Scientist: The target is an immunoglobulin domain-containing protein from Seriola, and the design is a 90-residue minibinder.

Target sequence: YEVMLTYCLLVSIIDLSITQHHVKCPTETIQAEEGDDVTLRFDLDPRVNLVNYTLDIKRDNKIIHVYRHGKDLTDPQTERYRDRTTLIHEDLSRGIMTLQISSVQLKDSGPYRCFVPGLRAGCTTVLNVGKHEDFTTVQDILGFISFSIYHR

Starting binder: MSEEELEERMEELKEEIEELLEKIKEELESKIKLDVESIDVDGWIENGKIYFAVFFIYKENGKFNYKQIIASAEEMLEKLKKFYEELKSL

Folding the sequences together gives this model.
């Protein structure tokens, strides 16, 4: 009942614009380990050449990456992500936004929001960063097997 | 208005929107018990008009969901004030 009431209230104020473009992104949480380089991918449907658009990627109202008219902007970028993000410009002409985040940390876990204001389109994908596990010894492997059998 | 004046006005309106969203977040958490992760705001100027997008990001059954509102600055303020009053009346 409370969840349904919340949904009805949010719907009553949300459905206000008809848009011709949608951003598609993974609906399942992206899994990674500490230290991994990860890729966040956002596809326009229908495809639009994005080279001359503004693209914002944010988390918790903080700027992860900004692209404007052919350039990535570092000044507005949250310091924790400086030198850790790369937008693949070659994909933009095909309507594909590919953001690489290097050396992820546990605190990088959470929702990442992509938004293209000029198309009124965006999507949110979720990254989960787990602790790196190293079980290259026989004892580590046997412990993992026993745990998996017990908890499956 | 000049582009510079529009950007200054947009930042003023963004602050007003963010203050209202803090109140909305409190009501969602207390009365609806919605697990709000964040409420994000983007603003931009298109053809001399100021627009905002507001994103409600929340957890439901251990998974993230979101809803968004996109509107002109005036419409956004009207809708958020109405939403706030509806939440308060619960």

How does it sit?

Colleague: The structures and outcomes here all come from computation, and no affinity is measured. The binder's three strands lie against the target's sheet. Binder W44, A53, F55 and I70 surround target F115, while binder D40, D42 and E46 form salt bridges among target K58, R113 and R120. The binder's helices add contacts at the edges.

Scientist: What does the candidate D40P/I70L do?

Colleague: The predicted effect is negative, with no reliable placement of the binder. On strand 1, D40 has been bonding to target N61 and R113, and on strand 3, I70 has been touching target F115 and R120. Proline removes a charge and suits strands poorly, but leucine's different branching could also matter.

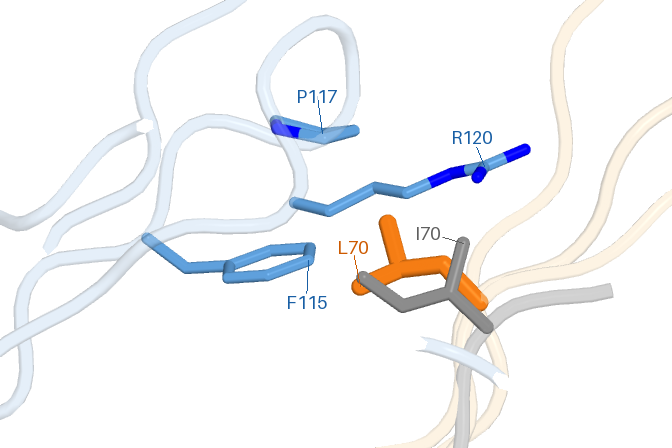
Binder I70L near target F115, P117 and R120, with the old side chain gray, the new one orange and target residues blue. Only one of the repeated predictions is pictured each time, with dashes for its possible hydrogen bonds; the description keeps to bonds found in a majority of the models.

Scientist: And I39V/Q68M?

Colleague: It outperforms the start by a wide margin in silico and becomes the baseline. On strand 3, Q68 only grazes target I14, whereas M68 settles against target F115, plausibly because a flexible, nonpolar chain suits that ring. On strand 1, V39 gains a faint contact with target N61. The credit can't be divided.

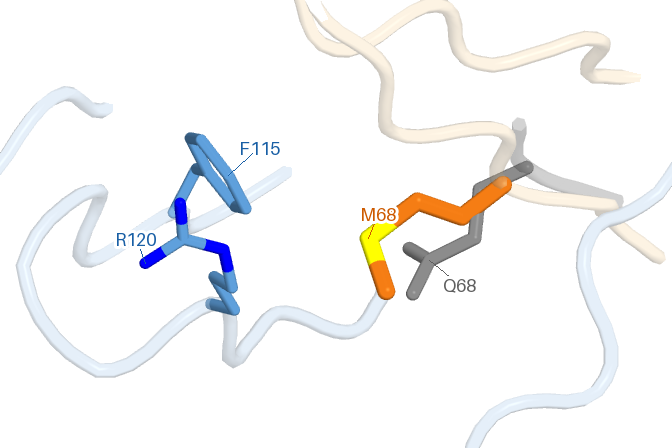
Binder Q68M beside target F115 and R120.

Scientist: What about D40N/I57L?

Colleague: It ranks much worse, and the pose moves. N40 hydrogen-bonds to target R113 but gives up aspartate's salt bridge and its contacts with target N61. On strand 2, L57 keeps target P111 but loses T124. Either loss could be costly.

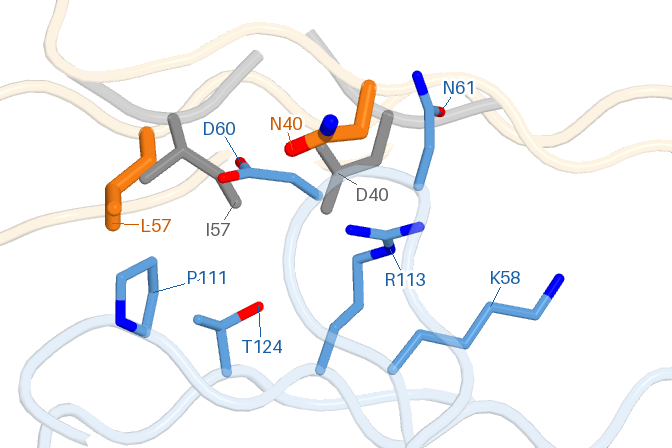
Binder D40N/I57L with target K58, D60, N61, P111, R113 and T124.

Scientist: How does D42S/K67L fare?

Colleague: The modelled interaction gets stronger, so both mutations join the baseline. On strand 1, D42 pairs with target K58 and R113 but sits near the similarly charged target D56. Serine hydrogen-bonds to both D56 and R113, so relieving repulsion may outweigh the lost salt bridges. On strand 3, L67 gives up lysine's contacts with target Y7, L10 and I14, and its contribution is unclear.

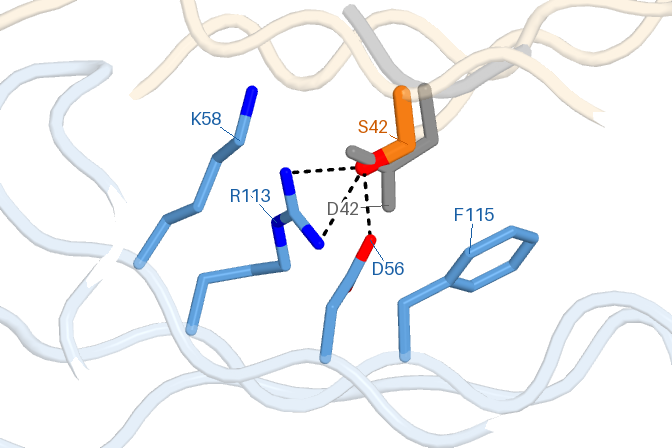
Binder D42S among target D56, K58, R113 and F115.

Scientist: What happens with L34A/D40N?

Colleague: It is computed to be highly unfavorable, and the binder's position becomes uncertain. L34, in a loop, has no stable target contact in the baseline, while D40 bonds to the backbone of target N61. Both candidates containing D40N fall sharply, which casts suspicion on it without isolating it.

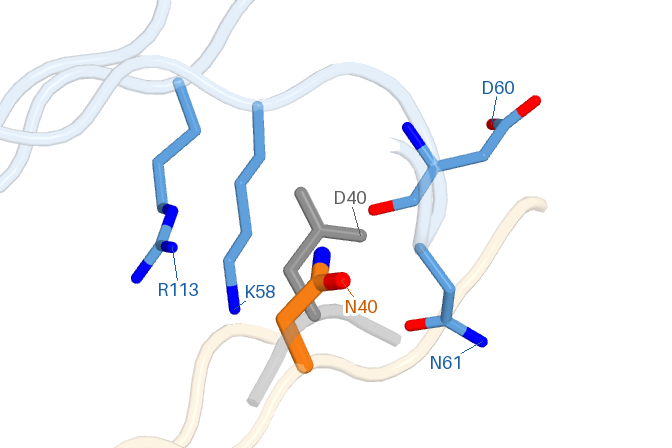
Binder D40N near target K58, D60, N61 and R113.

Scientist: And E18Y on its own?

Colleague: It ranks better and is carried forward. On helix 1, glutamate's hydrogen bond to target N61 gives way to a ring resting against that residue. Binder D40 and V41 lose their hydrogen bonds to N61, but D40 regains its salt bridge to target R113, and binder Y66 bonds to the backbone of target G122. The benefit may come partly from this rearrangement.

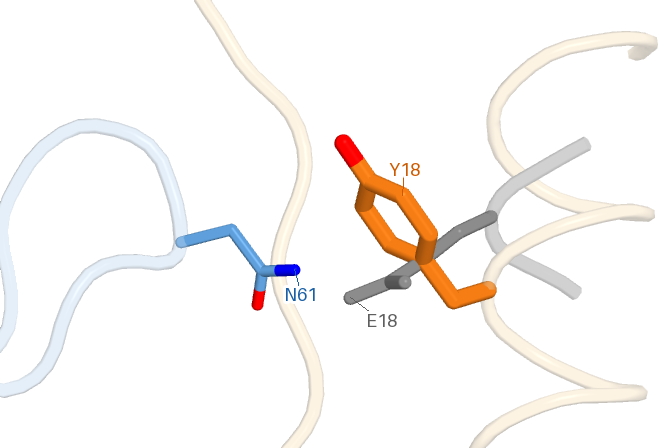
Binder E18Y next to target N61.

Scientist: What does L28E/E60L do?

Colleague: It underperforms badly in silico, with a shifted pose. Neither position, on helix 1 and strand 2 respectively, holds a lasting target contact before or after, so contacts don't explain it. Charging a helix leucine might disturb the binder's own fold.

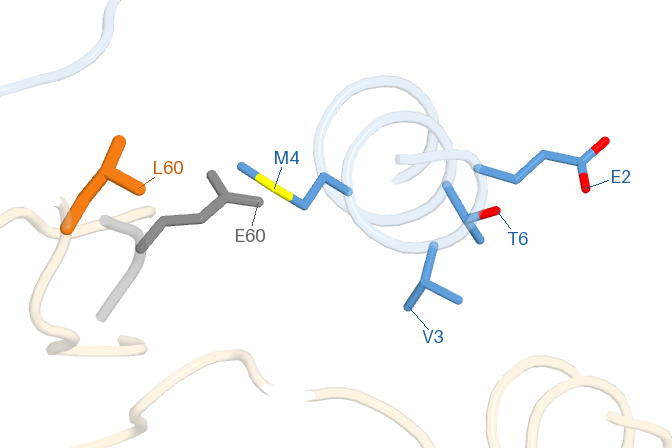
Binder E60L with target E2, V3, M4 and T6.

Scientist: How about Y51N/F64Y?

Colleague: The ranking is essentially unchanged, and the baseline stays. On strand 2, N51 loses only tyrosine's light touch on target R120. On strand 3, Y64 meets target P111 and V126 as phenylalanine does, so the extra hydroxyl appears tolerated.

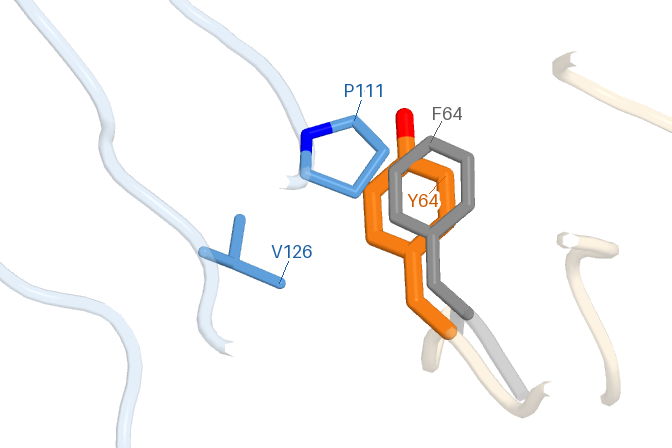
Binder F64Y against target P111 and V126.

Scientist: And S42D/N65E?

Colleague: The modelled interaction gets much weaker. Aspartate recovers the salt bridges to target K58 and R113, but again puts a negative charge beside target D56. The pose shifts, and binder V41 and Y66 lose hydrogen bonds. E65, on strand 3, has no steady partner, just like the asparagine it replaces. Repulsion at 42 is a plausible cause.

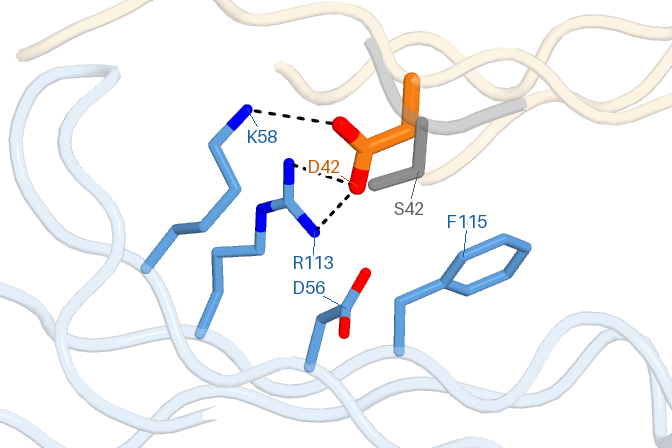
Binder S42D amid target D56, K58, R113 and F115.

Scientist: What comes of E46T/Y58Q?

Colleague: The predicted effect is strongly negative, and no dependable pose emerges. Threonine can't reproduce the salt bridge from E46, on strand 1, to target R120. Binder Y58, on strand 2, only brushes target Y7, so the lost charge pair is the more obvious suspect, though untested alone.

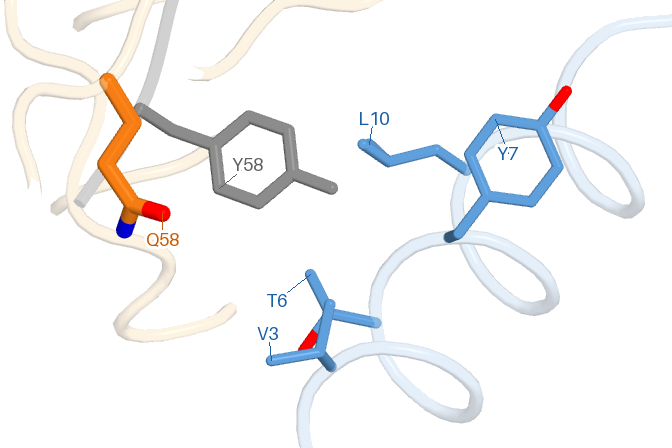
Binder Y58Q, overlaid on the baseline pose, near target V3, T6, Y7 and L10.

Scientist: What about W44F/I69F?

Colleague: It ranks worse. On strand 1, F44 still meets target F115, P117 and R120, as tryptophan does. On strand 3, F69 adds target I14 and I18 to isoleucine's contact with L16. More contacts needn't mean a better fit: the smaller ring at 44 may cover its patch less well, or F69 may crowd its surroundings.

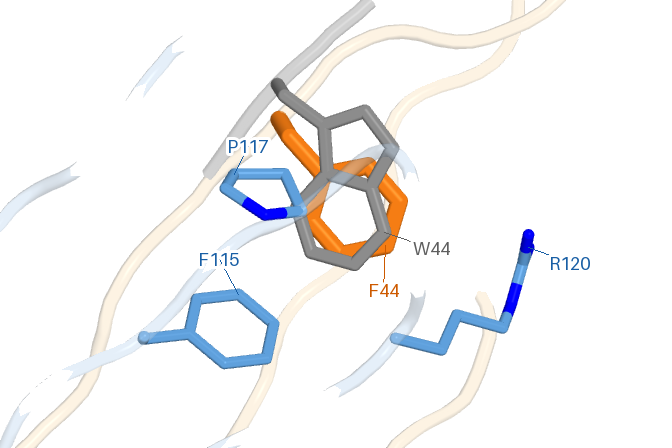
Binder W44F facing target F115, P117 and R120.

Scientist: And V39L alone?

Colleague: It is computed to be unfavorable. Both side chains just skim target N61, so contacts offer no explanation. Valine's beta-branching may support the strand better.

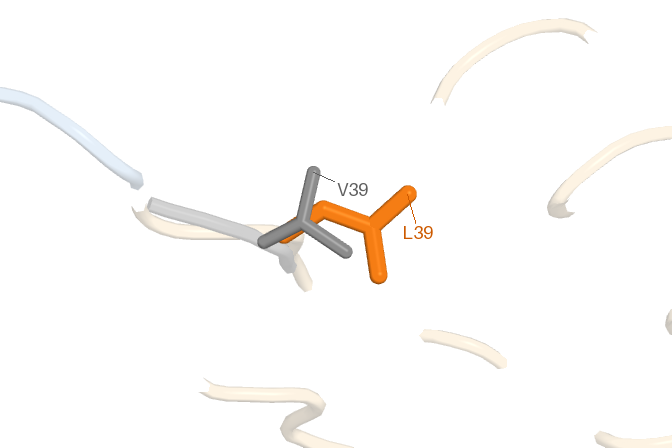
Binder V39L, with no target residue close enough to be drawn.

Scientist: How does S42D/F83I fare?

Colleague: It falls far below the baseline in silico, and the binder shifts. On helix 2, I83 trades phenylalanine's slight contact with target L10 for packing against I13 and I14. D42 again replaces serine's hydrogen bonds with salt bridges and a like charge beside target D56. That recurrence points toward aspartate, though F83I may contribute.

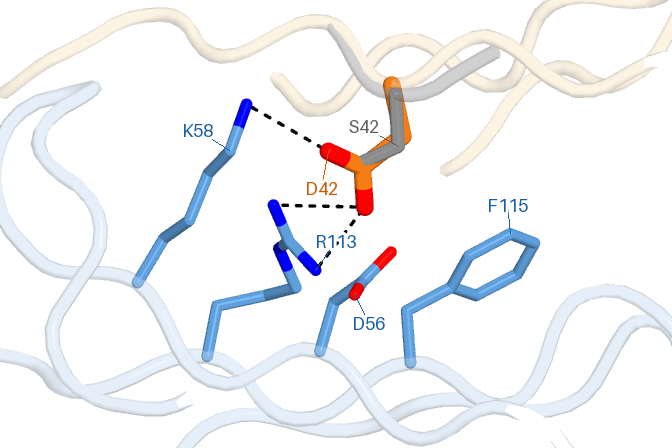
Binder S42D with target D56, K58, R113 and F115.

Scientist: What does W44V do?

Colleague: The predicted effect is large and negative, leaving no trustworthy pose. This single mutation shows that tryptophan matters here. Valine is probably too small to span target F115, P117 and R120, which fits phenylalanine keeping those contacts in a candidate that loses less.

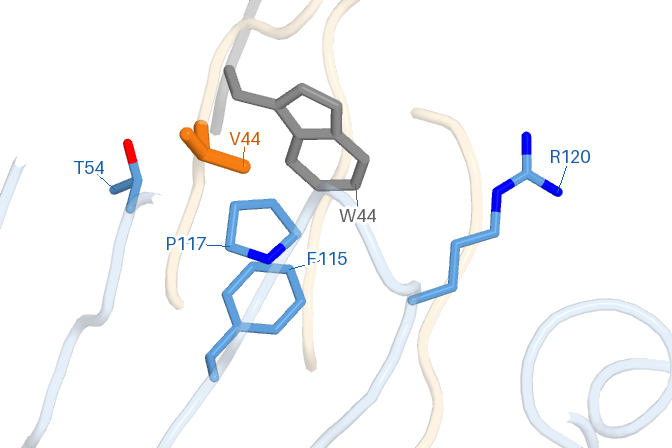
Binder W44V near target T54, F115, P117 and R120.

Scientist: And S42P/Y66L?

Colleague: It ranks far worse, in an altered pose. P42 touches target F115 but can't make serine's hydrogen bonds to D56 and R113. On strand 3, L66 stays against target C123 and T124 but loses tyrosine's bond to the G122 backbone. Each mutation removes a hydroxyl that has a partner, so either may be responsible.

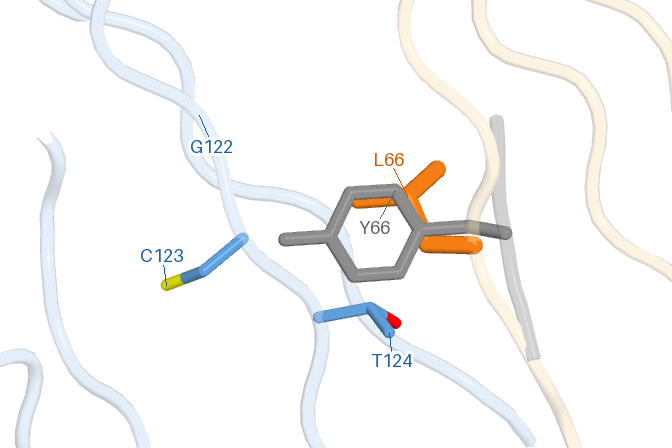
Binder Y66L beside target G122, C123 and T124.

Scientist: What about F55L?

Colleague: The modelled interaction weakens greatly, and the binder's placement is unresolved. F55, on strand 2, lies against target R113 and F115. A flat ring suits both arginine and another aromatic, and leucine apparently can't stand in for it.

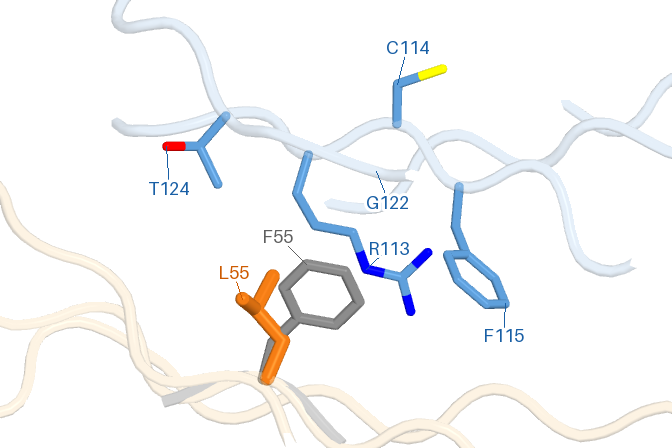
Binder F55L, overlaid on the baseline pose, with target R113, C114, F115, G122 and T124.

Scientist: What happens with Y51I/M68Q?

Colleague: It is computed to be very unfavorable, and the pose changes. I51 brushes target R120 just as tyrosine does. Q68 trades methionine's firm contact with target F115 for glancing ones with that ring and nearby residues. Since position 51 seems to tolerate asparagine, losing methionine is the likelier cause.

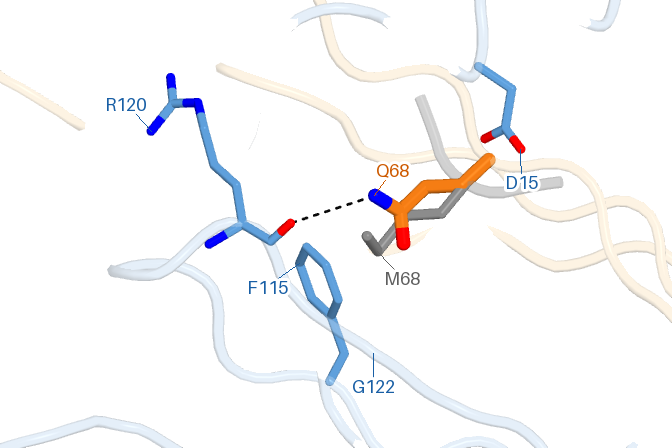
Binder M68Q near target D15, F115, R120 and G122.

Scientist: And S42Y/F55W?

Colleague: It underperforms heavily in silico. Y42 lies against target D56, F115 and P117 without serine's hydrogen bonds, while W55 keeps phenylalanine's contacts with target R113 and F115. The pose moves, and binder V41 and Y66 lose hydrogen bonds, suggesting too much bulk at one or both positions.

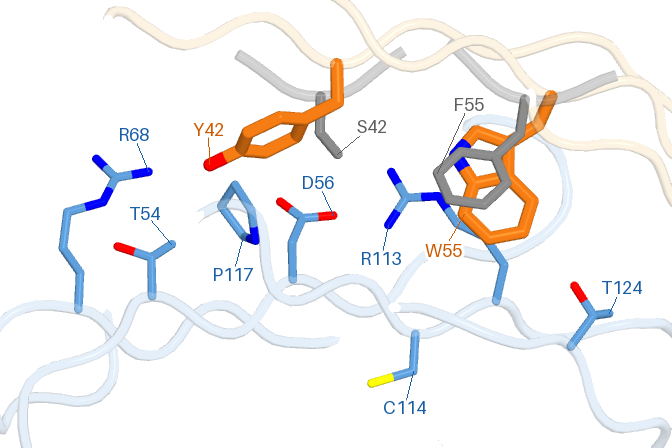
Binder S42Y/F55W with target T54, D56, R68, R113, C114, P117 and T124.

Scientist: Which design comes out best overall?

Colleague: The one carrying E18Y/I39V/D42S/K67L/Q68M. It ranks far better than the start, and its interface is predicted with confidence.

Final binder: MSEEELEERMEELKEEIYELLEKIKEELESKIKLDVESVDVSGWIENGKIYFAVFFIYKENGKFNYLMIIASAEEMLEKLKKFYEELKSL

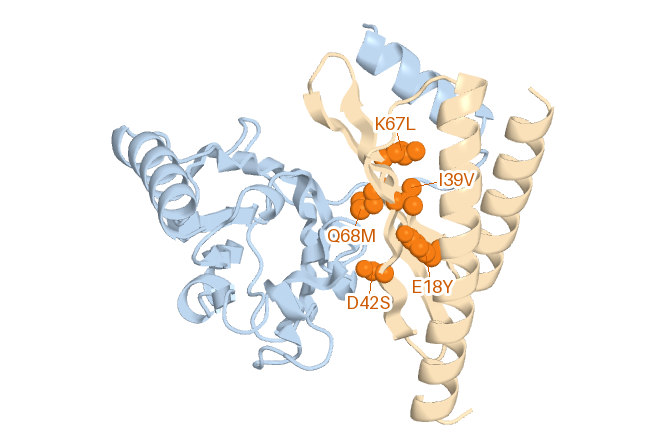
The final complex, with the target pale blue, the binder pale orange and side chains that differ from the start as orange spheres.

Scientist: So what does this target want from a binder?

Colleague: The predictions favor a nonpolar cluster around target F115: large aromatic W44 and F55, supported by M68, A53 and I70. Around it, they favor acidic D40 and E46 facing target R113 and R120, and a small, neutral hydrogen-bonding S42 between target D56 and R113. At the edges, binder Y18 rests on target N61, Y66 bonds to target G122, and position 64 seems to accept either phenylalanine or tyrosine. Valine is preferred to leucine at 39.

Single mutations support the choices at 18, 39, 44 and 55, while the rest depend on paired changes and contacts. The predictions argue against shrinking W44 or F55 and, less directly, against proline in strand 1, removing the charges at 40 and 46, glutamine at 68, and negative charge or bulk at 42.